The target was a helix-turn-helix domain containing protein from an uncultured Caudovirales phage.

Target sequence: MLIKVRGVTYPSVKAAAEALEVKTDAIYSALNRGNMDTVGMGKSQPRPVDLDGVVFPSIRSASLALGFGRTYLSKVLSRESAHGLKKVREAVEVYKEKNKCTT

Starting nanobody (VHH), numbered sequentially along the chain: QVQLVESGGGLVQAGDSLRLACAASGITFEFYDVGWFRQAPGKEREYIARIYSSGEPDYYADSVKGRYTISRDNAKNTAYLQMNSLKPEDTANYYCAAWRLGIRPPTENSNAYWGQGTQVTVSS

Folding the sequences together gives this model.
């Protein structure tokens, strides 16, 4: 189930909850209320991440929104993994395609 | 030790073309986005172009759009700025900058590596 919070689309409730540092209960409660805008707003805001024109609020949220584990993107960048970078770029293209069809 | 070295500047006439190069060392270049900036005397530094580490151009300032083309060759650790139809108002020091992919372009911050600049002078 895709979860959209403040312009970011996550592939699952679990991914959204991990990225926003809330329990899945908070995601389900927000869905029931019909308002996702305030989920996770009590957290300090890390620097935004721009991957080939797609902007995420943090490196963790980018990793999870792209369908990886919460630390995968950070590890790819710190390790300078060429294989990992290829996987990340492929995932960004999939993310772009899934997010074009919002009309 | 990280180093960015710009080259290709010089004195040209209006309507001429120049190609600037930014050679990088001491980094894994494919993990860095690259941008070009310029600063005319008495003016603030202007952000003029960006290329993602993937090789996709992203941004051109309105003042240069259609005349400048950014590119890169990751095998040579080099980025380029092709400048066509040059005008006297393009006269400036041109700087390249490199920052880790995913970070927003720097305006004045220390999260980027900067070259020393190359002078471009366009006479009428």
């Amino acid at each position: 189930m895709l979860i959209k919070v403040r312009g970011v689309t996550y592939p699952s409730v679990k991914a959204a909850a991990e990225a926003l540092e809330v329990k899945t209960d908070a995601i389900y409660s927000a869905l029931n209320r019909g308002n996702m805008d305030t989920v996770g707003m009590g957290k300090s805001q890390p620097r935004p991440v721009d991957l080939d024109g797609v902007v995420f609020p943090s490196i963790r949220s980018a990793s999870l929104a792209l369908g990886f584990g919460r630390t995968y993107l950070s590890k790819v960048l710190s390790r300078e993994s060429a294989h990992g970078l290829k996987k990340v770029r492929e995932a960004v293209e999939v993310y772009k395609e899934k997010n074009k069809c919002t009309t | 030790q990280v180093q960015l070295v710009e080259s290709g500047g010089g004195l040209v006439q209006a309507g001429d073309s120049l190609r600037l190069a930014c050679a990088a060392s001491g980094i894994t270049f494919e993990f860095y986005d690259v941008g070009w900036f310029r600063q005319a005397p008495g003016k603030e530094r202007e952000y003029i172009a960006r290329i993602y580490s993937s090789g996709e151009p992203d941004y051109y300032a309105d003042s240069v759009k259609g005349r400048y083309t950014i590119s890169r060759d990751n095998a040579k650790n080099t980025a380029y700025l092709q400048m066509n139809s040059l005008k006297p108002e393009d006269t400036a020091n041109y700087y390249c900058a490199a920052w880790r992919l995913g970070i927003r372009p720097p305006t004045e911050n220390s999260n980027a590596y900067w070259g020393q600049g190359t002078q471009v002078t366009v006479s009428s």

All structures and binding outcomes here are in silico predictions from a model's assessment of the interface, not measurements.

## Design 1: G102A

G102A, in CDR3 of the starting nanobody, lowered predicted affinity. The backbone of G102 had hydrogen-bonded to the backbone of target D50, on a strand, and with alanine the binder could not be placed reliably. Such a close approach of two main chains may leave little room for a methyl group. The starting nanobody remained the current lead.

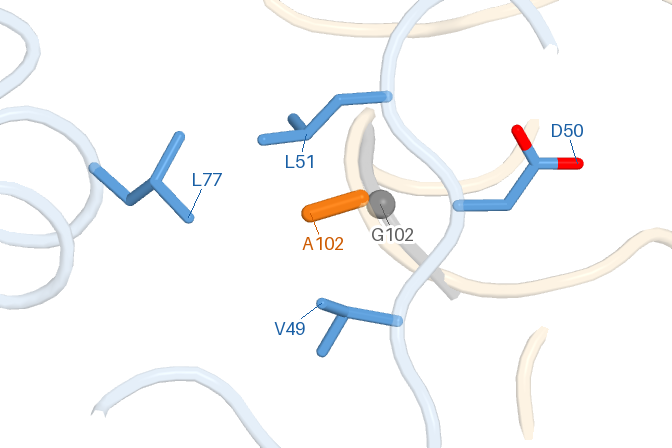
G102A beside target V49, D50, L51 and L77, with the old side chain in gray, the new one in orange and target residues in blue. These views use one predicted model apiece and draw its polar contacts as dashes; the text goes by what most predictions agree on, which may be fewer bonds.

## Design 2: N109E

The CDR3 mutation N109E left predicted affinity essentially unchanged. Neither asparagine nor glutamate made a lasting contact with the target, so the added charge apparently had little to act on. It was not kept.

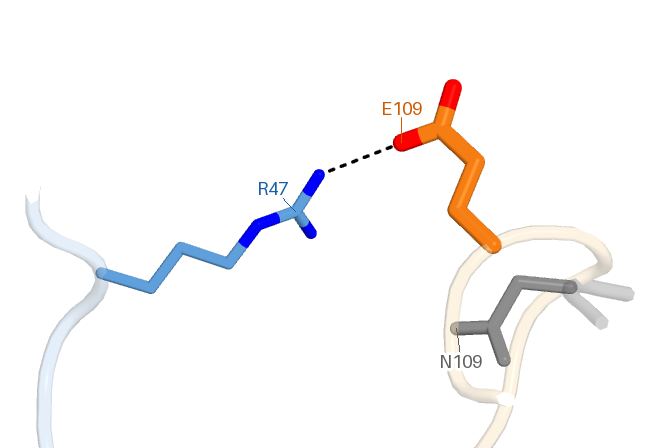
N109E shown with target R47.

## Design 3: T28N/Y52D

With T28N/Y52D, the modelled interface deteriorated sharply, and the pair was dropped. In CDR1, T28 had hydrogen-bonded to target E80 and rested against it. In CDR2, Y52 had lain across target D50, D52 and G53, hydrogen-bonding to D50 and the G53 backbone. No dependable binding mode emerged for the variant. An aspartate facing two target aspartates probably caused repulsion, although the mutations were not tested separately.

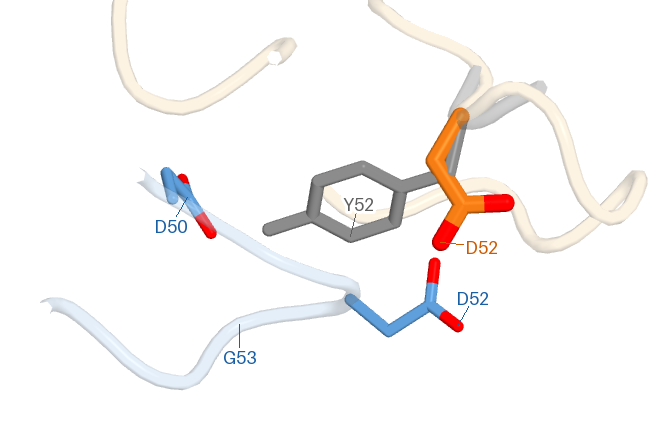
Y52D, overlaid on the earlier pose, with target D50, D52 and G53.

## Design 4: R100L/R104F

The calculation strongly disfavored R100L/R104F in CDR3. R100 had donated a hydrogen bond to the backbone of target L77, while R104 had leaned on target P48. Without these arginines, the model found no convincing complex. Leucine's side chain cannot supply that hydrogen bond, but either mutation could have been responsible, and neither was kept.

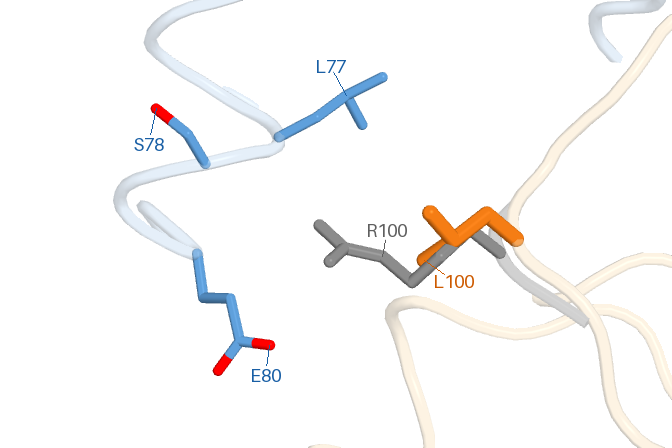
R100L, superimposed on the earlier pose, with target L77, S78 and E80.

## Design 5: L101I

L101I in CDR3 made no appreciable difference to predicted affinity. Leucine had nestled against target L77 and L85, both in helices, whereas isoleucine reached only L77. The position seemed to tolerate another hydrophobic shape, but the current lead stayed as it was.

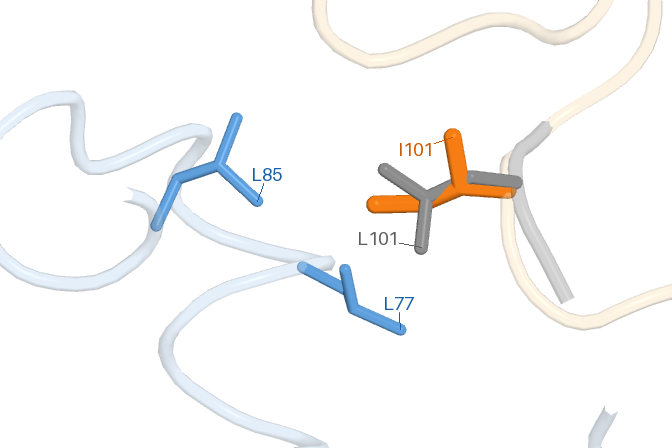
L101I with target L77 and L85, the old binder overlaid on the new pose.

## Design 6: N111Y

Predicted affinity was higher with N111Y in CDR3. The asparagine had only grazed target R47, and the tyrosine held no persistent contact with the target, so the contacts do not explain the gain. This design became the current lead.

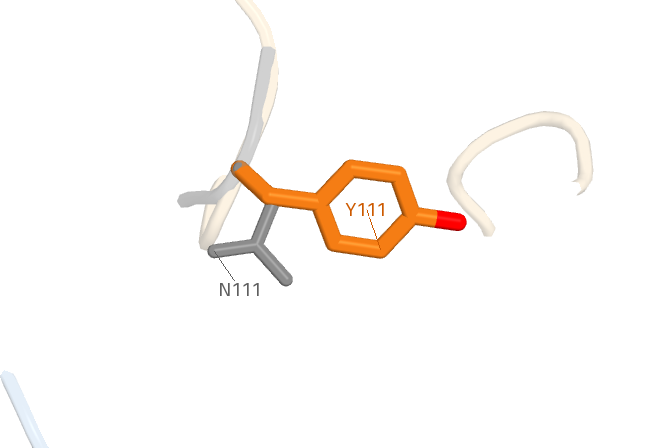
N111Y, the old binder overlaid on the new pose, with no target residue near enough to draw.

## Design 7: E56L

Adding E56L in CDR2 improved the modelled interface. The glutamate had no stable partner on the target, while leucine settled against target D52 and the binder shifted position. Removing a negative charge near an acidic loop may have helped, as may the new packing. The current lead now carried E56L/N111Y.

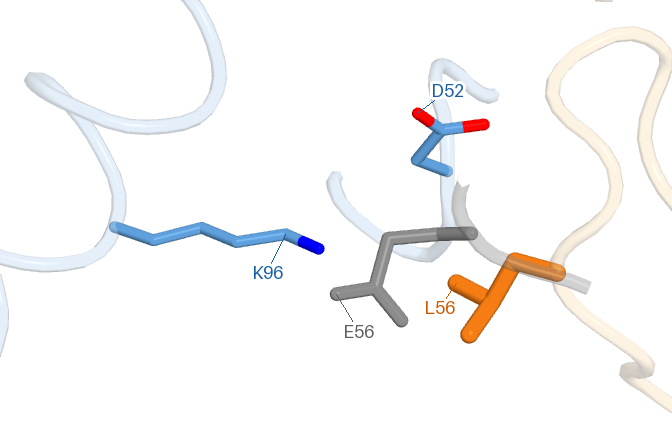
E56L shown with target D52 and K96.

## Design 8: E30L/F31Y

E30L/F31Y in CDR1 gave much lower predicted affinity and was discarded. In the current lead, E30 touched target L85 and hydrogen-bonded through its backbone to target R89; L30 merely brushed both. F31 had sat among target V76, L77, E80, S81 and L85. Y31 lost the V76 contact but gained a hydrogen bond to the backbone of target S81.

Neither that bond nor the easing of a like-charge approach between binder D58 and target D50 compensated. A looser fit against the target's helices is a plausible cause, though it cannot be assigned to one mutation.

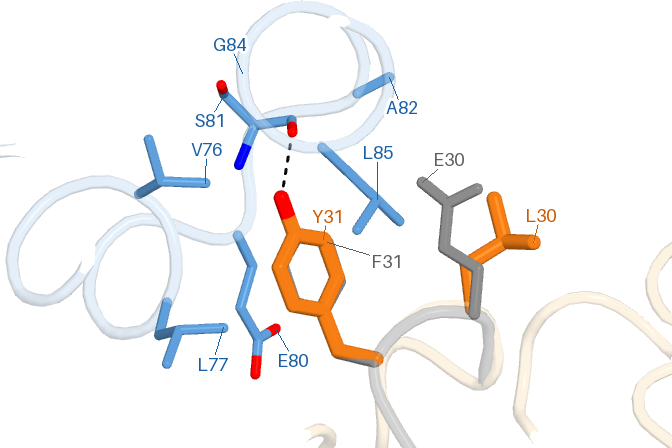
E30L/F31Y with target V76, L77, E80, S81, A82, G84 and L85.

## Design 9: G102A

G102A, this time on the E56L/N111Y background, was strongly disfavored by the calculation. The binder moved, the main-chain hydrogen bond to target D50 disappeared, and alanine made only glancing contact with target V49 and L77. The methyl group probably kept the two backbones apart, and glycine was retained.

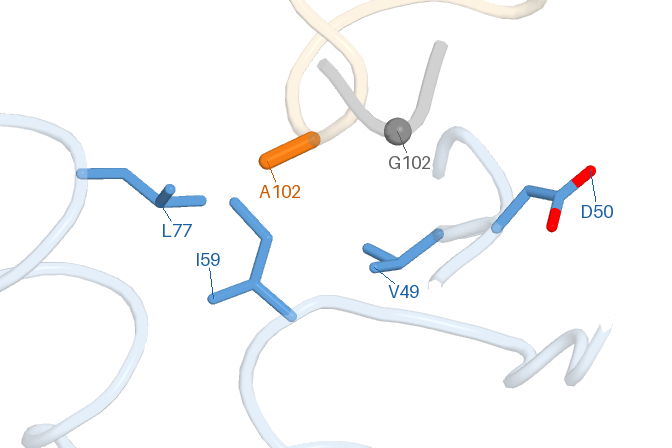
G102A with target V49, D50, I59 and L77.

## Design 10: L56P

The modelled interface deteriorated greatly with L56P in CDR2. Leucine had rested on target D52, and the proline variant could not be positioned with any certainty. Proline restricts the backbone and lacks an amide hydrogen, so it may have distorted the loop that also presents binder Y52. Leucine stayed.

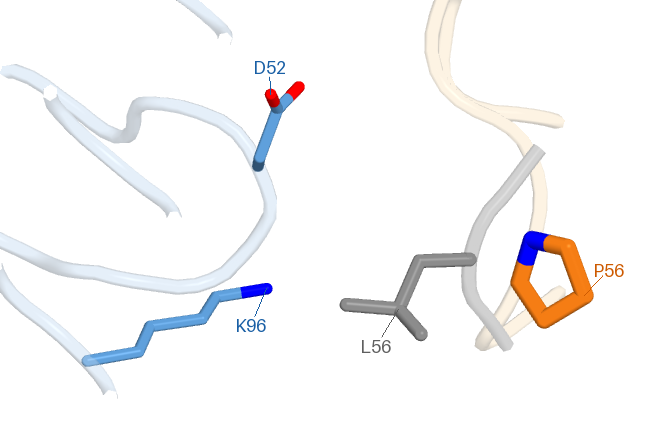
L56P shown with target D52 and K96.

## Design 11: R100S

R100S in CDR3 lowered predicted affinity steeply and was not carried forward. In the current lead, R100 formed a salt bridge with target E80 as well as its hydrogen bond to the target L77 backbone. The serine variant had no well-defined placement. Short and neutral, serine presumably offered neither the reach nor the charge for these interactions.

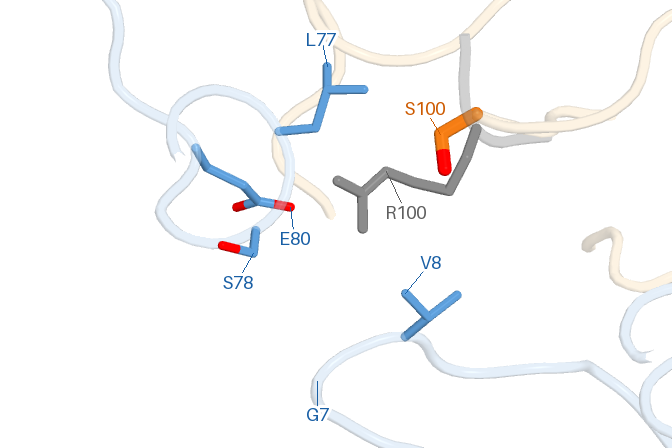
R100S, overlaid on the earlier pose, with target G7, V8, L77, S78 and E80.

## Design 12: Y52K

Y52K in CDR2 was heavily disfavored by the calculation. Tyrosine had packed and hydrogen-bonded along target D50, D52 and G53, and lysine yielded no trustworthy complex. A positive charge might seem suited to this acidic patch, but the result suggests that the flat ring and its hydroxyl mattered more. The current lead kept its tyrosine.

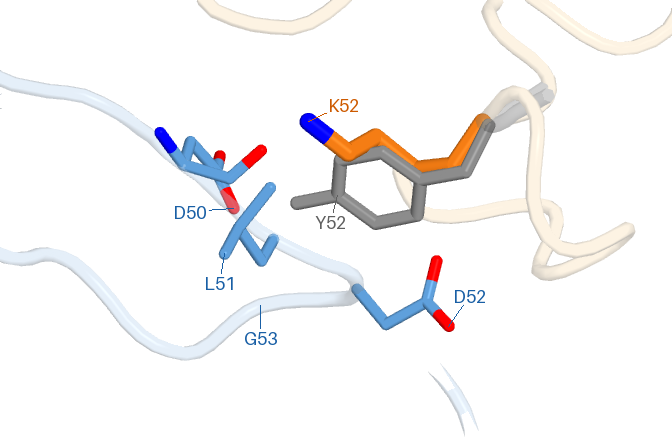
Y52K, superimposed on the earlier pose, with target D50, L51, D52 and G53.

## Design 13: T28H/S53Q

Predicted affinity was far lower for T28H/S53Q, spanning CDR1 and CDR2, and both mutations were dropped. H28 preserved the hydrogen bond to target E80 and added packing there. However, S53 had hydrogen-bonded to target R89 through both backbone and side chain, whereas Q53 only skimmed target L85 and R89.

The binder also repositioned: its E30 lost a hydrogen bond to target R89, its S54 no longer packed there, and its L101 left target L85. The longer glutamine may have pushed the surfaces apart, though histidine's part was not isolated.

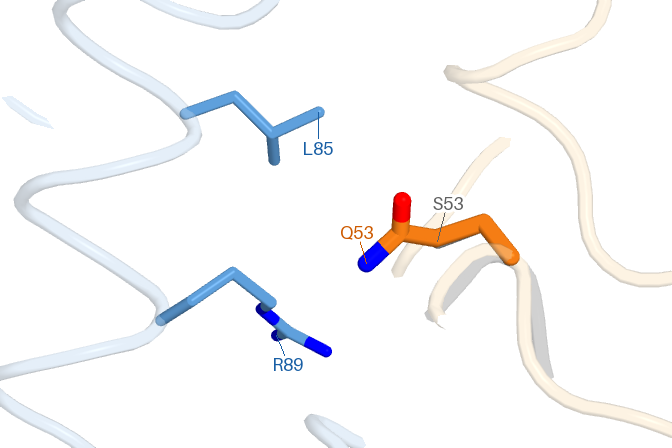
S53Q shown with target L85 and R89.

## Design 14: G102D

G102D in CDR3 made the modelled interface deteriorate severely. Where glycine had paired with the backbone of target D50, aspartate left no credible binding mode. Like alanine, it probably crowded this spot, and it also brought a negative charge toward an acidic residue. The current lead was unchanged.

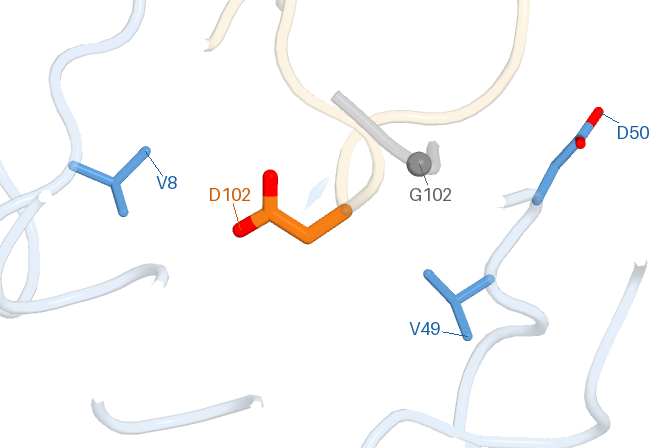
G102D, overlaid on the earlier pose, with target V8, V49 and D50.

## Design 15: F31L/Y52E

The calculation disfavored F31L/Y52E by a wide margin. The pair removed the CDR1 ring lying against target V76, L77 and L85 and the CDR2 ring covering target D50, D52 and G53. The resulting complex was too uncertain to interpret. Every design that replaced binder Y52 fared poorly, consistent with a need for tyrosine, but the share due to F31L is unknown. Both rings were retained.

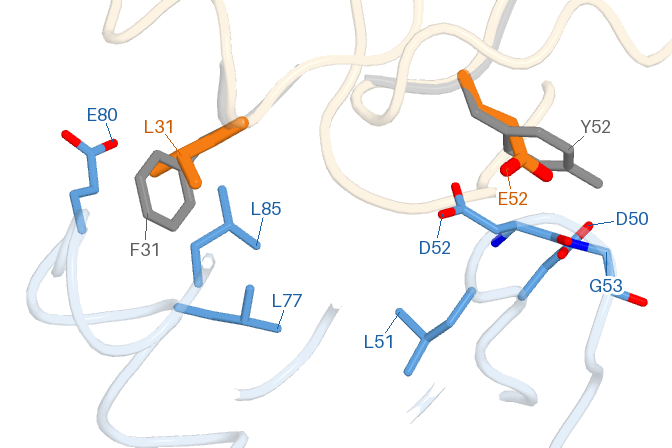
F31L/Y52E, superimposed on the earlier pose, with target D50, L51, D52, G53, L77, E80 and L85.

## Design 16: L101M/S110D

L101M/S110D in CDR3 raised predicted affinity, and the design became the current lead. Methionine lay against target L77 and L85, as leucine had, while the binder's placement shifted. Binder position 110 formed no lasting target contact as either serine or aspartate. The flexible methionine may have fitted the two leucines better, but the contacts do not show which mutation helped.

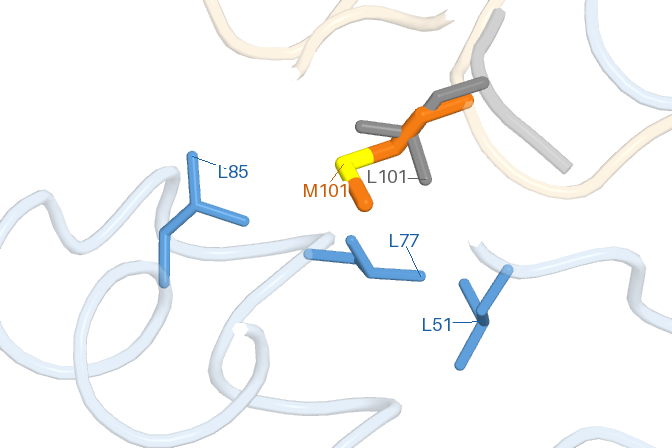
L101M with target L51, L77 and L85.

## The final design and what the target wants

The best design overall carried E56L/L101M/S110D/N111Y, with a confidently modelled interface and much higher predicted affinity than the starting nanobody.

Final sequence: QVQLVESGGGLVQAGDSLRLACAASGITFEFYDVGWFRQAPGKEREYIARIYSSGLPDYYADSVKGRYTISRDNAKNTAYLQMNSLKPEDTANYYCAAWRMGIRPPTENDYAYWGQGTQVTVSS

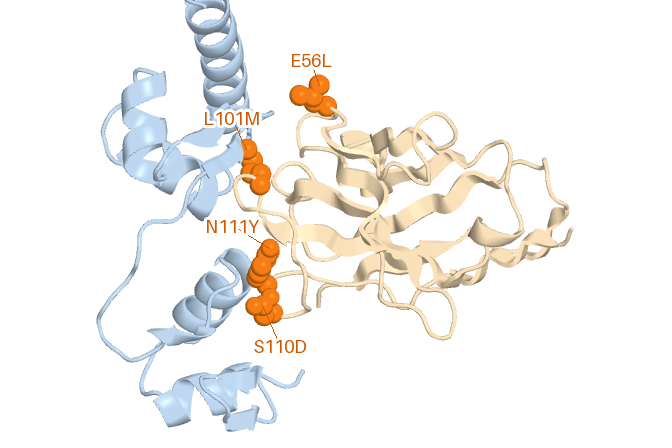
The whole final complex, with the target in pale blue, the binder in pale orange and side chains that differ from the start as orange spheres.

Along the target's strand and loop from D50 to G53, the predictions favor close fit and hydrogen bonding. They prefer a binder with glycine at 102 for backbone pairing, tyrosine at 52, and leucine over glutamate or proline at 56. Binder R50 adds a salt bridge to target D50, and binder S54 a hydrogen bond to target D52, though neither was varied.

Around target L77 and L85, the predictions favor hydrophobic binder side chains: phenylalanine at 31 and methionine, leucine or isoleucine at 101. Polar contacts border this patch. Binder R100 and T28 engage target E80, while the small S53 and the backbone of E30 hold target R89. The evidence for binder positions 28, 30, 31 and 53 comes only from paired mutations.

The calculations argue against adding a side chain at binder position 102, putting a charge of either sign at 52, introducing proline at 56 or giving up the arginine at 100. They favor keeping these central contacts intact and seeking gains around them, as at binder positions 56 and 111.